Biochemist: The target is Ribonuclease 3 from Chloroflexota.

Target sequence: MNEYNKIEKKLNLSFKNLKLLESALNHSSLKNDNALIQSNEILEFIGDSVMYFIISEYIYINDKEQITSGDMSIIRSNIISNETFGMFAKKIHLDKHIKISKGQNKIGISDLMLSNCFEALIGAIYIDSNLENVKKFIFDNFKIEIHDLFSKRPIKNEKMLANESRQKN

Starting nanobody, numbered sequentially along the chain: EVQLVESGGGLVQPGGSLRLSCAASGGTSSSNVMGWFRQAPGKEREFVAAIISTDGSTAYADSVKGRFTISADNSKNTAYLQMNSLKPEDTAVYYCAKKRSRKSFDWGQGTLVTVSS

The predicted pose of the binder on its target:
């Protein structure tokens, strides 16, 4: 059994093209050790875009208070942050599967690297299938965390801070 | 702030060609990846193509492979999408995208491509 078959089973995924999963797990540092190894940079770009769409839609659909576009942007930024995606990556044990260079291995795996790998995985699922399968994967695994972050919007938003400044003068 | 301006859309007959341009201006960029997405009426936005400007690596959606070619001109900070053998199902608003930073993703205003007899 291919090691990537074992990984996809642990993630509860079924890739049509396992090379997409392989590419998602190859950190860009691998180009320093072997220039022929495909890295996950384009998959990261795709996954970032896909997460932007999914989370923006989630916020719009679940907004019962008609919050401002500025508030939506802040909430979205919290959900698609390096910290959040790093947490998502750790929850599904992605840190145990990422492929990194020997030099990078001496330094360790940062939250940024985990966040990027998570985005690349999302990009891989999207390319291998479709947006609806990505939504299913995301909400099956992280709906509680996404809901918590959506519910914990900032106490003071940009409008409140601007209004406070005008009133004090 | 980075601004992305698309151009080159229009009306074309099936089998025709168009070349889209996306010029990036302003701000600093933390990423060398630029790409194109499209959105047909009543449908969700979908990936079309992307390029890493520094090494020329590309990726394409299966629906456009062999017909569309993405390229970049780093001196002009511009990405291009050459669209050949256009089909009615290619009709969409085409958006250029660039990752500006970890927490933000820049989108252009979109350019309409209509493929119709």
């Amino acid at each position: 059994m291919n090691e990537y078959n074992k990984i996809e089973k642990k993630l509860n995924l079924s890739f049509k093209n396992l090379k997409l999963l392989e590419s998602a797990l190859n950190h860009s540092s691998l180009k320093n050790d072997n220039a022929l190894i495909q890295s996950n940079e384009i998959l990261e770009f795709i996954g970032d875009s896909v997460m932007y769409f999914i989370i923006s839609e989630y916020i719009y659909i679940n907004d019962k208070e008609q919050i401002t576009s500025g508030d939506m942007s802040i909430i979205r930024s919290n959900i698609i942050s390096n910290e959040t995606f790093g947490m998502f990556a750790k929850k599904i044990h992605l840190d145990k599967h990422i492929k990194i260079s020997k030099g990078q291995n001496k330094i360790g795996i940062s939250d940024l690297m985990l966040s990027n790998c998570f985005e690349a995985l999302i990009g891989a699922i999207y390319i291998d299938s479709n947006l609806e399968n990505v939504k299913k994967f995301i909400f099956d695994n992280f709906k509680i965390e996404i809901h918590d972050l959506f519910s914990k919007r900032p106490i003071k938003n940009e409008k409140m801070l601007a209004n406070e400044s005008r009133q004090k003068n | 702030e980075v601004q992305l301006v698309e151009s080159g859309g229009g009306l074309v007959q099936p089998g025709g060609s168009l070349r889209l341009s996306c010029a990036a201006s302003g701000g600093t960029s933390s990423s060398n990846v630029m790409g194109w997405f499209r959105q047909a009426p009543g449908k969700e936005r979908e990936f079309v193509a992307a390029i890493i400007s520094t090494d020329g690596s590309t990726a394409y959606a299966d629906s456009v492979k062999g017909r569309f070619t993405i390229s970049a001109d780093n001196s002009k900070n511009t990405a291009y999408l050459q669209m050949n053998s256009l089909k009615p199902e290619d009709t969409a608003v085409y958006y250029c995208a660039k990752k500006r930073s970890r927490k933000s993703f820049d989108w252009g205003q979109g350019t309409l491509v209509t493929v119709s007899s």

Structural biologist: All structures and binding effects here are computed predictions, not measurements.

Biochemist: Is the target predicted to be bound less tightly after D55W?

Structural biologist: Yes, far less tightly. The binder's Asp55, in CDR2, forms a salt bridge with target Lys31, though it also lies near the like-charged Glu41. Tryptophan removes the charge and adds a large ring, perhaps too large for this spot. No reliable binding mode emerges, and the starting design remains the parent.

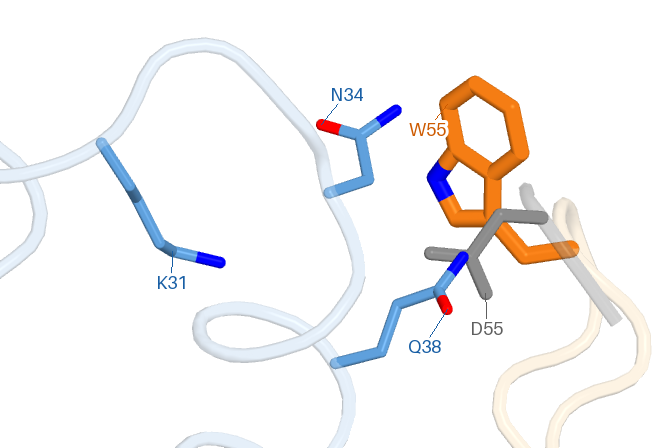
D55W near target Lys31, Asn34 and Gln38, with the old side chain gray, the new one orange and target residues blue. Only one of the repeated predictions is pictured each time, with dashes for its possible hydrogen bonds; the discussion ignores those that don't recur across predictions.

Biochemist: Does predicted binding survive M34P intact?

Structural biologist: No, it weakens sharply. Met34, in CDR1, only grazes target Phe45, so lost contact explains little. Proline may distort the supporting backbone, but the variant's placement is too uncertain to tell.

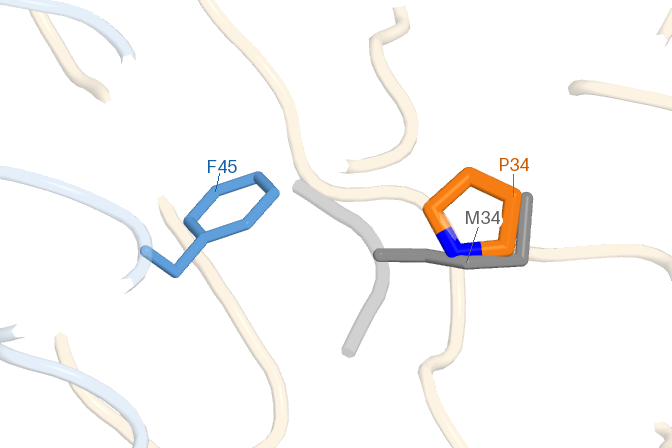
M34P overlaid on the parent's pose, beside target Phe45.

Biochemist: Would V33H/D55W be a stronger or a weaker candidate for binding?

Structural biologist: Much weaker, the predictions suggest. Val33 in CDR1 rests against target Phe45, and the variant has no dependable pose. D55W is already very damaging alone, so we cannot judge the histidine.

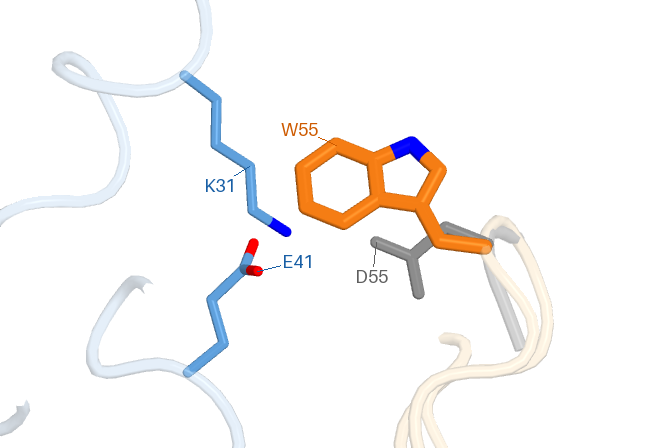
D55W overlaid on the parent's pose, near target Lys31 and Glu41.

Biochemist: Is V33P/G35S expected to bind less well than the parent?

Structural biologist: Yes, far less well. Both positions face target Phe45, Val33 closely and Gly35 only lightly, and again no clear complex forms. Proline restricts the backbone and serine adds a side chain where there was none; either could be responsible.

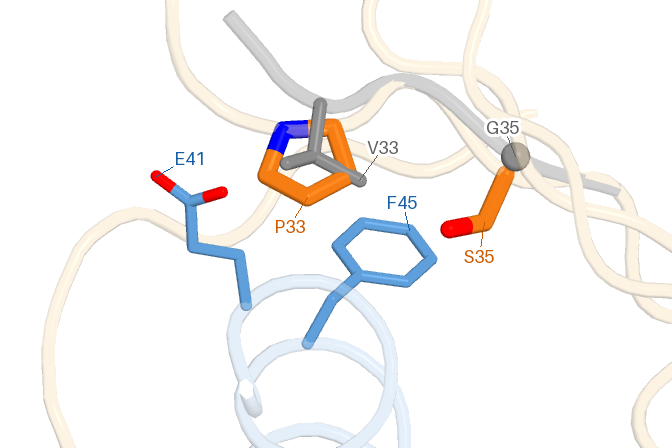
V33P/G35S overlaid on the parent's pose, near target Glu41 and Phe45.

Biochemist: Is I52V/D55Y a weaker or stronger partner for the target?

Structural biologist: Weaker, in the model. In CDR2, Ile52 lies against target Glu41 and Ile42, while the shorter valine reaches only Ile42. Tyr55 leans on target Lys31 but cannot form the salt bridge. The binder's Lys99 gains a salt bridge to target Glu44, and its Phe37 loses target Phe53. An aromatic ring at 55 again looks suspect, though the mutations are not separated.

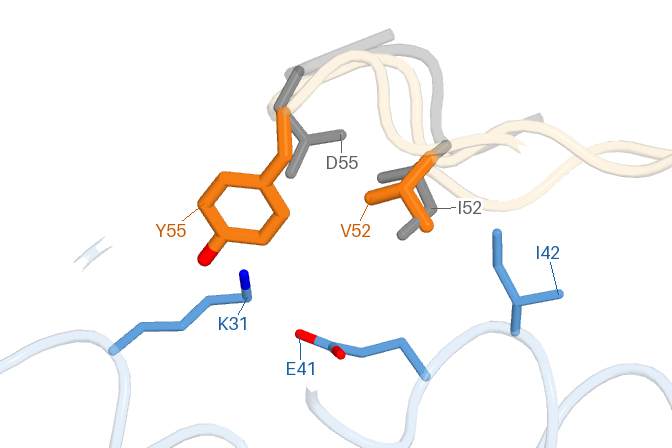
I52V/D55Y with target Lys31, Glu41 and Ile42.

Biochemist: Assess whether S57R is likely to gain or lose affinity.

Structural biologist: Likely neither; predicted affinity holds. Ser57 in CDR2 just brushes target Ile42. Arginine pairs with target Glu41, but the bridge from binder Asp55 to Lys31 disappears, so one charge pair may simply offset the other. The parent stays.

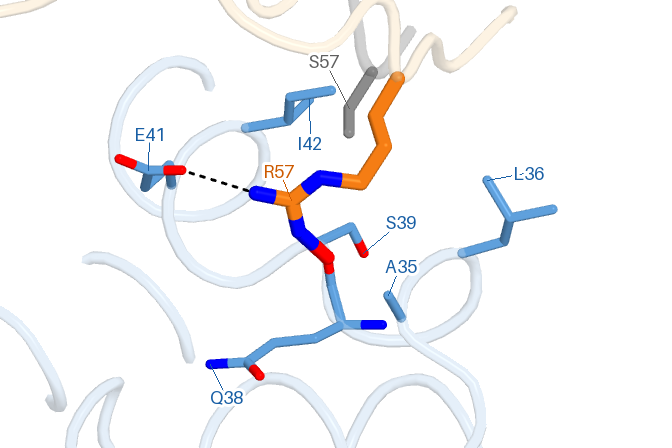
S57R near target Gln38, Ser39, Glu41 and Ile42.

Biochemist: Will the target be bound less tightly after S57V/R102S?

Structural biologist: No, more tightly, by prediction, and this becomes the parent. Val57 contacts target Ile42 as lightly as serine does. In CDR3, Arg102 hydrogen-bonds to target Asn82 and Asn116, rests on Leu112 and pairs with Glu119; serine gives all that up and only skims Asp48. However, the binder's Lys103 now lies against target Ile80 and Phe85 and hydrogen-bonds to Asn82. The smaller neighbor may let the loop settle differently, but neither mutation can be credited alone.

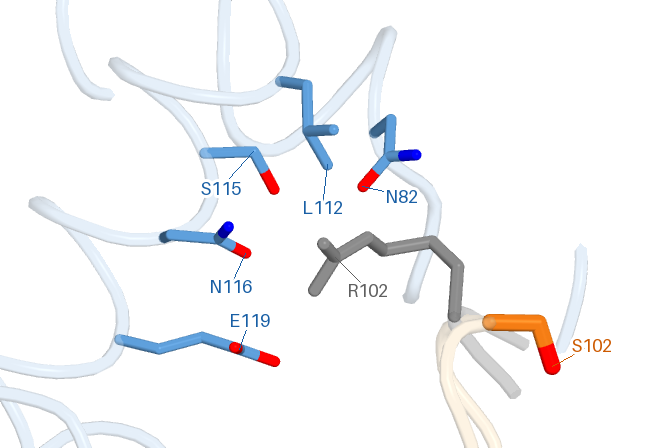
R102S with target Asn82, Leu112, Asn116 and Glu119.

Biochemist: Does modelled binding come through D55E/F105Y intact?

Structural biologist: No, it weakens greatly. Asp55 has no stable contact in this parent, and glutamate merely grazes target Ser39. Phe105 in CDR3 sits against target Phe45, Asp48 and Ser49, whereas tyrosine loses Ser49. The binder's Lys99 also gives up its salt bridges to target Asp48 and Glu119, pairing with Glu44 instead. The added hydroxyl may disturb this cluster, though D55E could contribute.

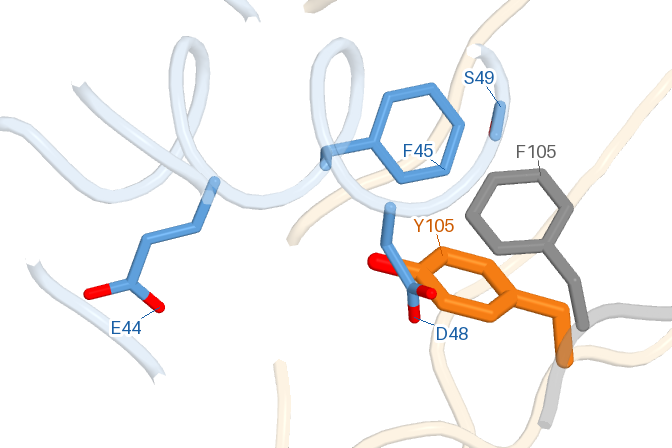
F105Y with target Glu44, Phe45, Asp48 and Ser49.

Biochemist: Would K103S make a stronger or a weaker candidate?

Structural biologist: Neither; its predicted binding is equivalent, and the lysine stays. Lys103 spreads across target Ile80, Ser81, Asn82 and Phe85, hydrogen-bonds to Asn82 and Ser115, and pairs with Glu119. Serine keeps only Ser81. The contacts do not explain why this costs so little, and it casts doubt on Lys103 as the source of the earlier gain.

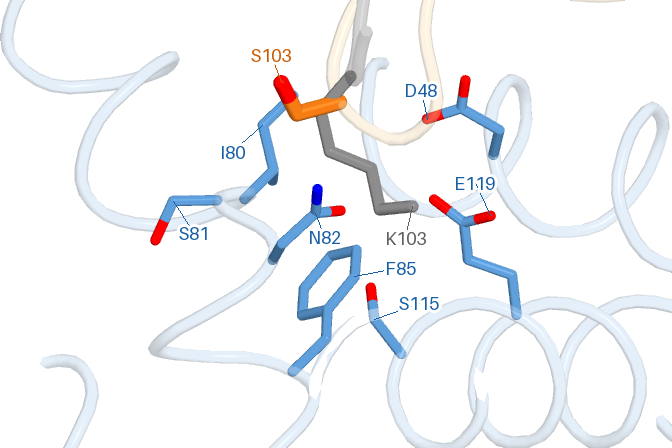
K103S with target Ile80, Ser81, Asn82, Phe85, Ser115 and Glu119.

Biochemist: Does I52V/S102G bind less well than the parent?

Structural biologist: No, about as well in the model, and the parent is unchanged. This time Val52 keeps both target Glu41 and Ile42, while Gly102 loses only serine's faint contact with Asp48. Since valine is tolerated here, D55Y looks the likelier cause of the setback with I52V/D55Y.

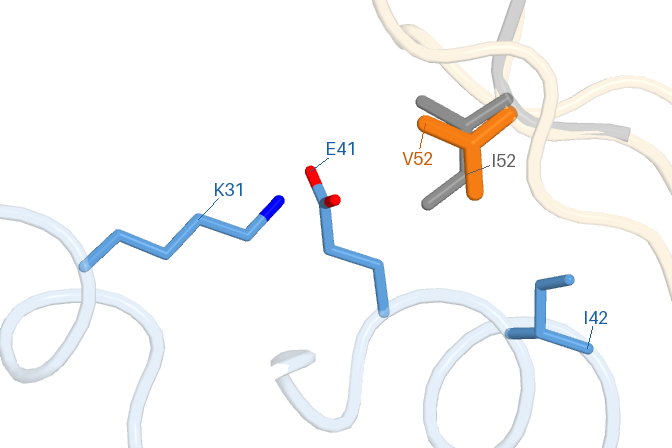
I52V with target Lys31, Glu41 and Ile42.

Biochemist: Is K99L/S104H a weaker or stronger partner?

Structural biologist: Weaker, the prediction indicates. Lys99 in CDR3 lies along target Phe45 and forms salt bridges with Asp48 and Glu119. Leucine cannot pair with those acids and hardly reaches Phe45 or Asp48. His104 also loses serine's light contact with Asp48. Removing a positive charge from an acidic patch is a plausible cause, but the histidine may share the blame.

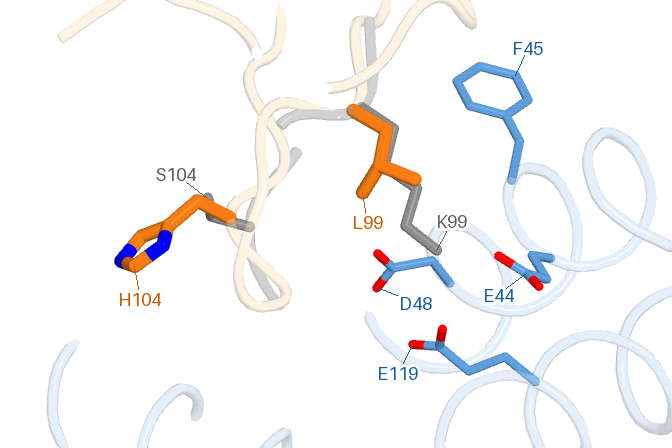
K99L/S104H with target Glu44, Phe45, Asp48 and Glu119.

Biochemist: Is G35A likely to gain or lose affinity?

Structural biologist: It is predicted to lose a great deal. Alanine presses on target Phe45, which glycine only grazes, and binder Val57 gains contact with Ile42. But the binder's Phe37 and Ala50 both lose Phe45, and its Lys99 no longer lies snugly against Asp48. Glycine apparently leaves room for the target's ring, and even a methyl group intrudes.

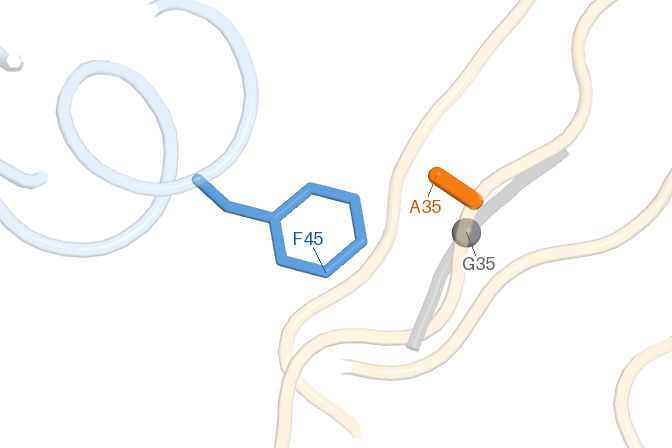
G35A beside target Phe45.

Biochemist: Is the target expected to be held less tightly after F105L?

Structural biologist: No, more tightly, and this is the new parent. Leucine keeps phenylalanine's contacts with target Phe45, Asp48 and Ser49, while binder Lys103 settles against target Ser115. The contacts change too little to explain much, but a smaller nonpolar side chain may fit better, consistent with the poor showing of the variant carrying tyrosine here.

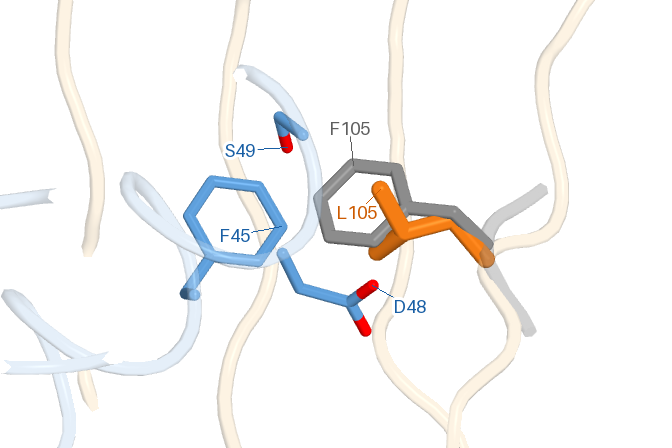
F105L with target Phe45, Asp48 and Ser49.

Biochemist: Does predicted binding survive G35F intact?

Structural biologist: No, it falls steeply, and the binder has no credible placement. Phenylalanine presumably claims the space that target Phe45 needs above Gly35. That fits the results with alanine and with the serine-containing double mutant.

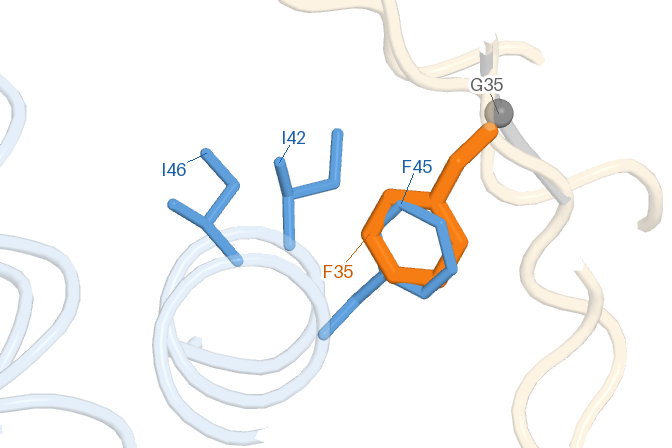
G35F overlaid on the parent's pose, near target Ile42, Phe45 and Ile46.

Biochemist: Would T58Y be a stronger or a weaker candidate for binding?

Structural biologist: Neither; it seems equivalent in the model, so we keep threonine. This CDR2 position only skirts target Ile42 with either side chain, and the ring finds nothing new to engage.

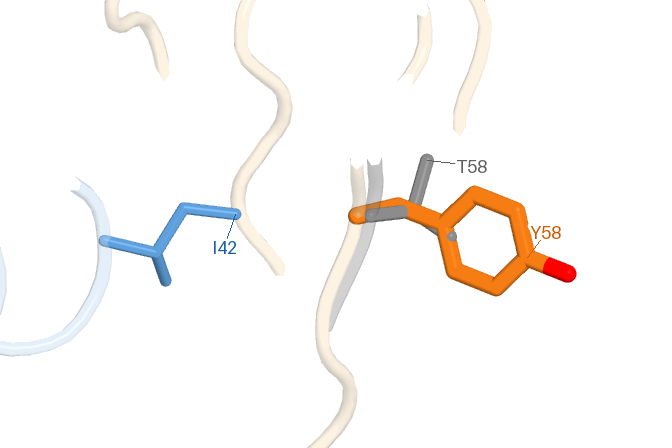
T58Y near target Ile42.

Biochemist: Is V33R predicted to bind less well than the parent?

Structural biologist: No, about as well, and valine stays. Arginine keeps valine's contact with target Phe45, reaches Glu41 and forms a salt bridge with Glu44. Binder Ala50 gains target Ile42, but binder Phe37 and Ala97 lose Phe45. The new charge pair may be offset by looser packing around that ring.

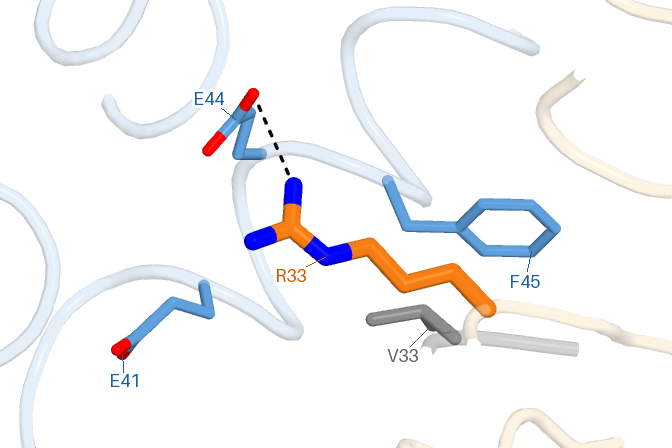
V33R with target Glu41, Glu44 and Phe45.

Biochemist: Is S104G a weaker or stronger partner for the target?

Structural biologist: Stronger, by prediction, and it becomes the parent. Ser104 in CDR3 only brushes target Asp48, whereas glycine makes a backbone hydrogen bond to it. Glycine's flexibility and lack of a side chain probably let the loop approach more closely. Binder Ala50 gains target Ile42 and binder Lys99 moves against Glu44, although Lys99 loses its bridge to Glu119 and binder Phe47 loses its packing and hydrogen bond with Tyr126.

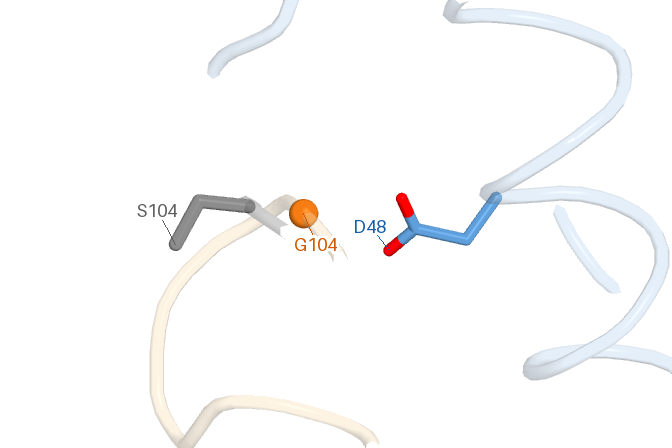
S104G beside target Asp48.

Biochemist: Which design is best overall?

Structural biologist: The one carrying S57V/R102S/S104G/F105L. It is predicted to bind far better than the starting design, with a confidently modelled interface.

Final sequence: EVQLVESGGGLVQPGGSLRLSCAASGGTSSSNVMGWFRQAPGKEREFVAAIISTDGVTAYADSVKGRFTISADNSKNTAYLQMNSLKPEDTAVYYCAKKRSSKGLDWGQGTLVTVSS

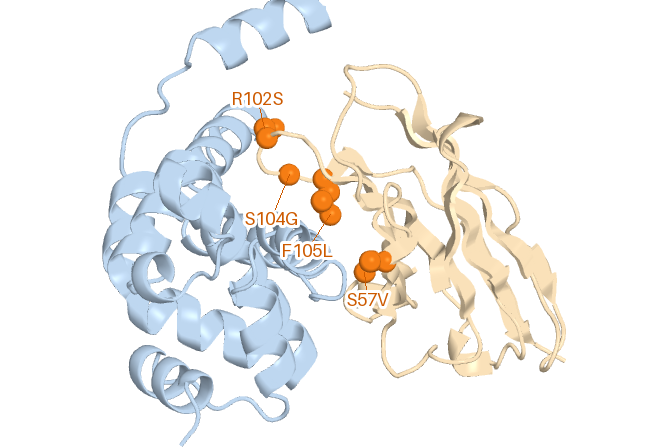
The final complex, with the target pale blue, the binder pale orange and the side chains that differ from the start as orange spheres.

Biochemist: What does this target want from a binder?

Structural biologist: The predictions favor a nonpolar cradle for target Phe45, built from binder Val33, Phe37, Ala50, Ala97 and Leu105, with Gly35 leaving room for the ring. Around it, binder Ile52 and Ala59 cover target Ile42, framework Phe47 meets Ile46 and Ile127, and framework Trp107 rests on Ser49.

In CDR3, they favor lysine at 99 facing target Glu44 and Asp48, glycine at 104 so the backbone can reach Asp48, and leucine over phenylalanine at 105. A small residue suffices at 102. Lys103 makes extensive contacts around target Asn82 and Glu119, yet serine does about as well, and the extra salt bridges from arginine at 33 or 57 bring no net gain.

They argue against side chains at 35, proline at 34 and bulky aromatics in place of Asp55. Proline at 33, tyrosine at 105 and an uncharged residue at 99 are also suspect, though each appears only alongside another mutation.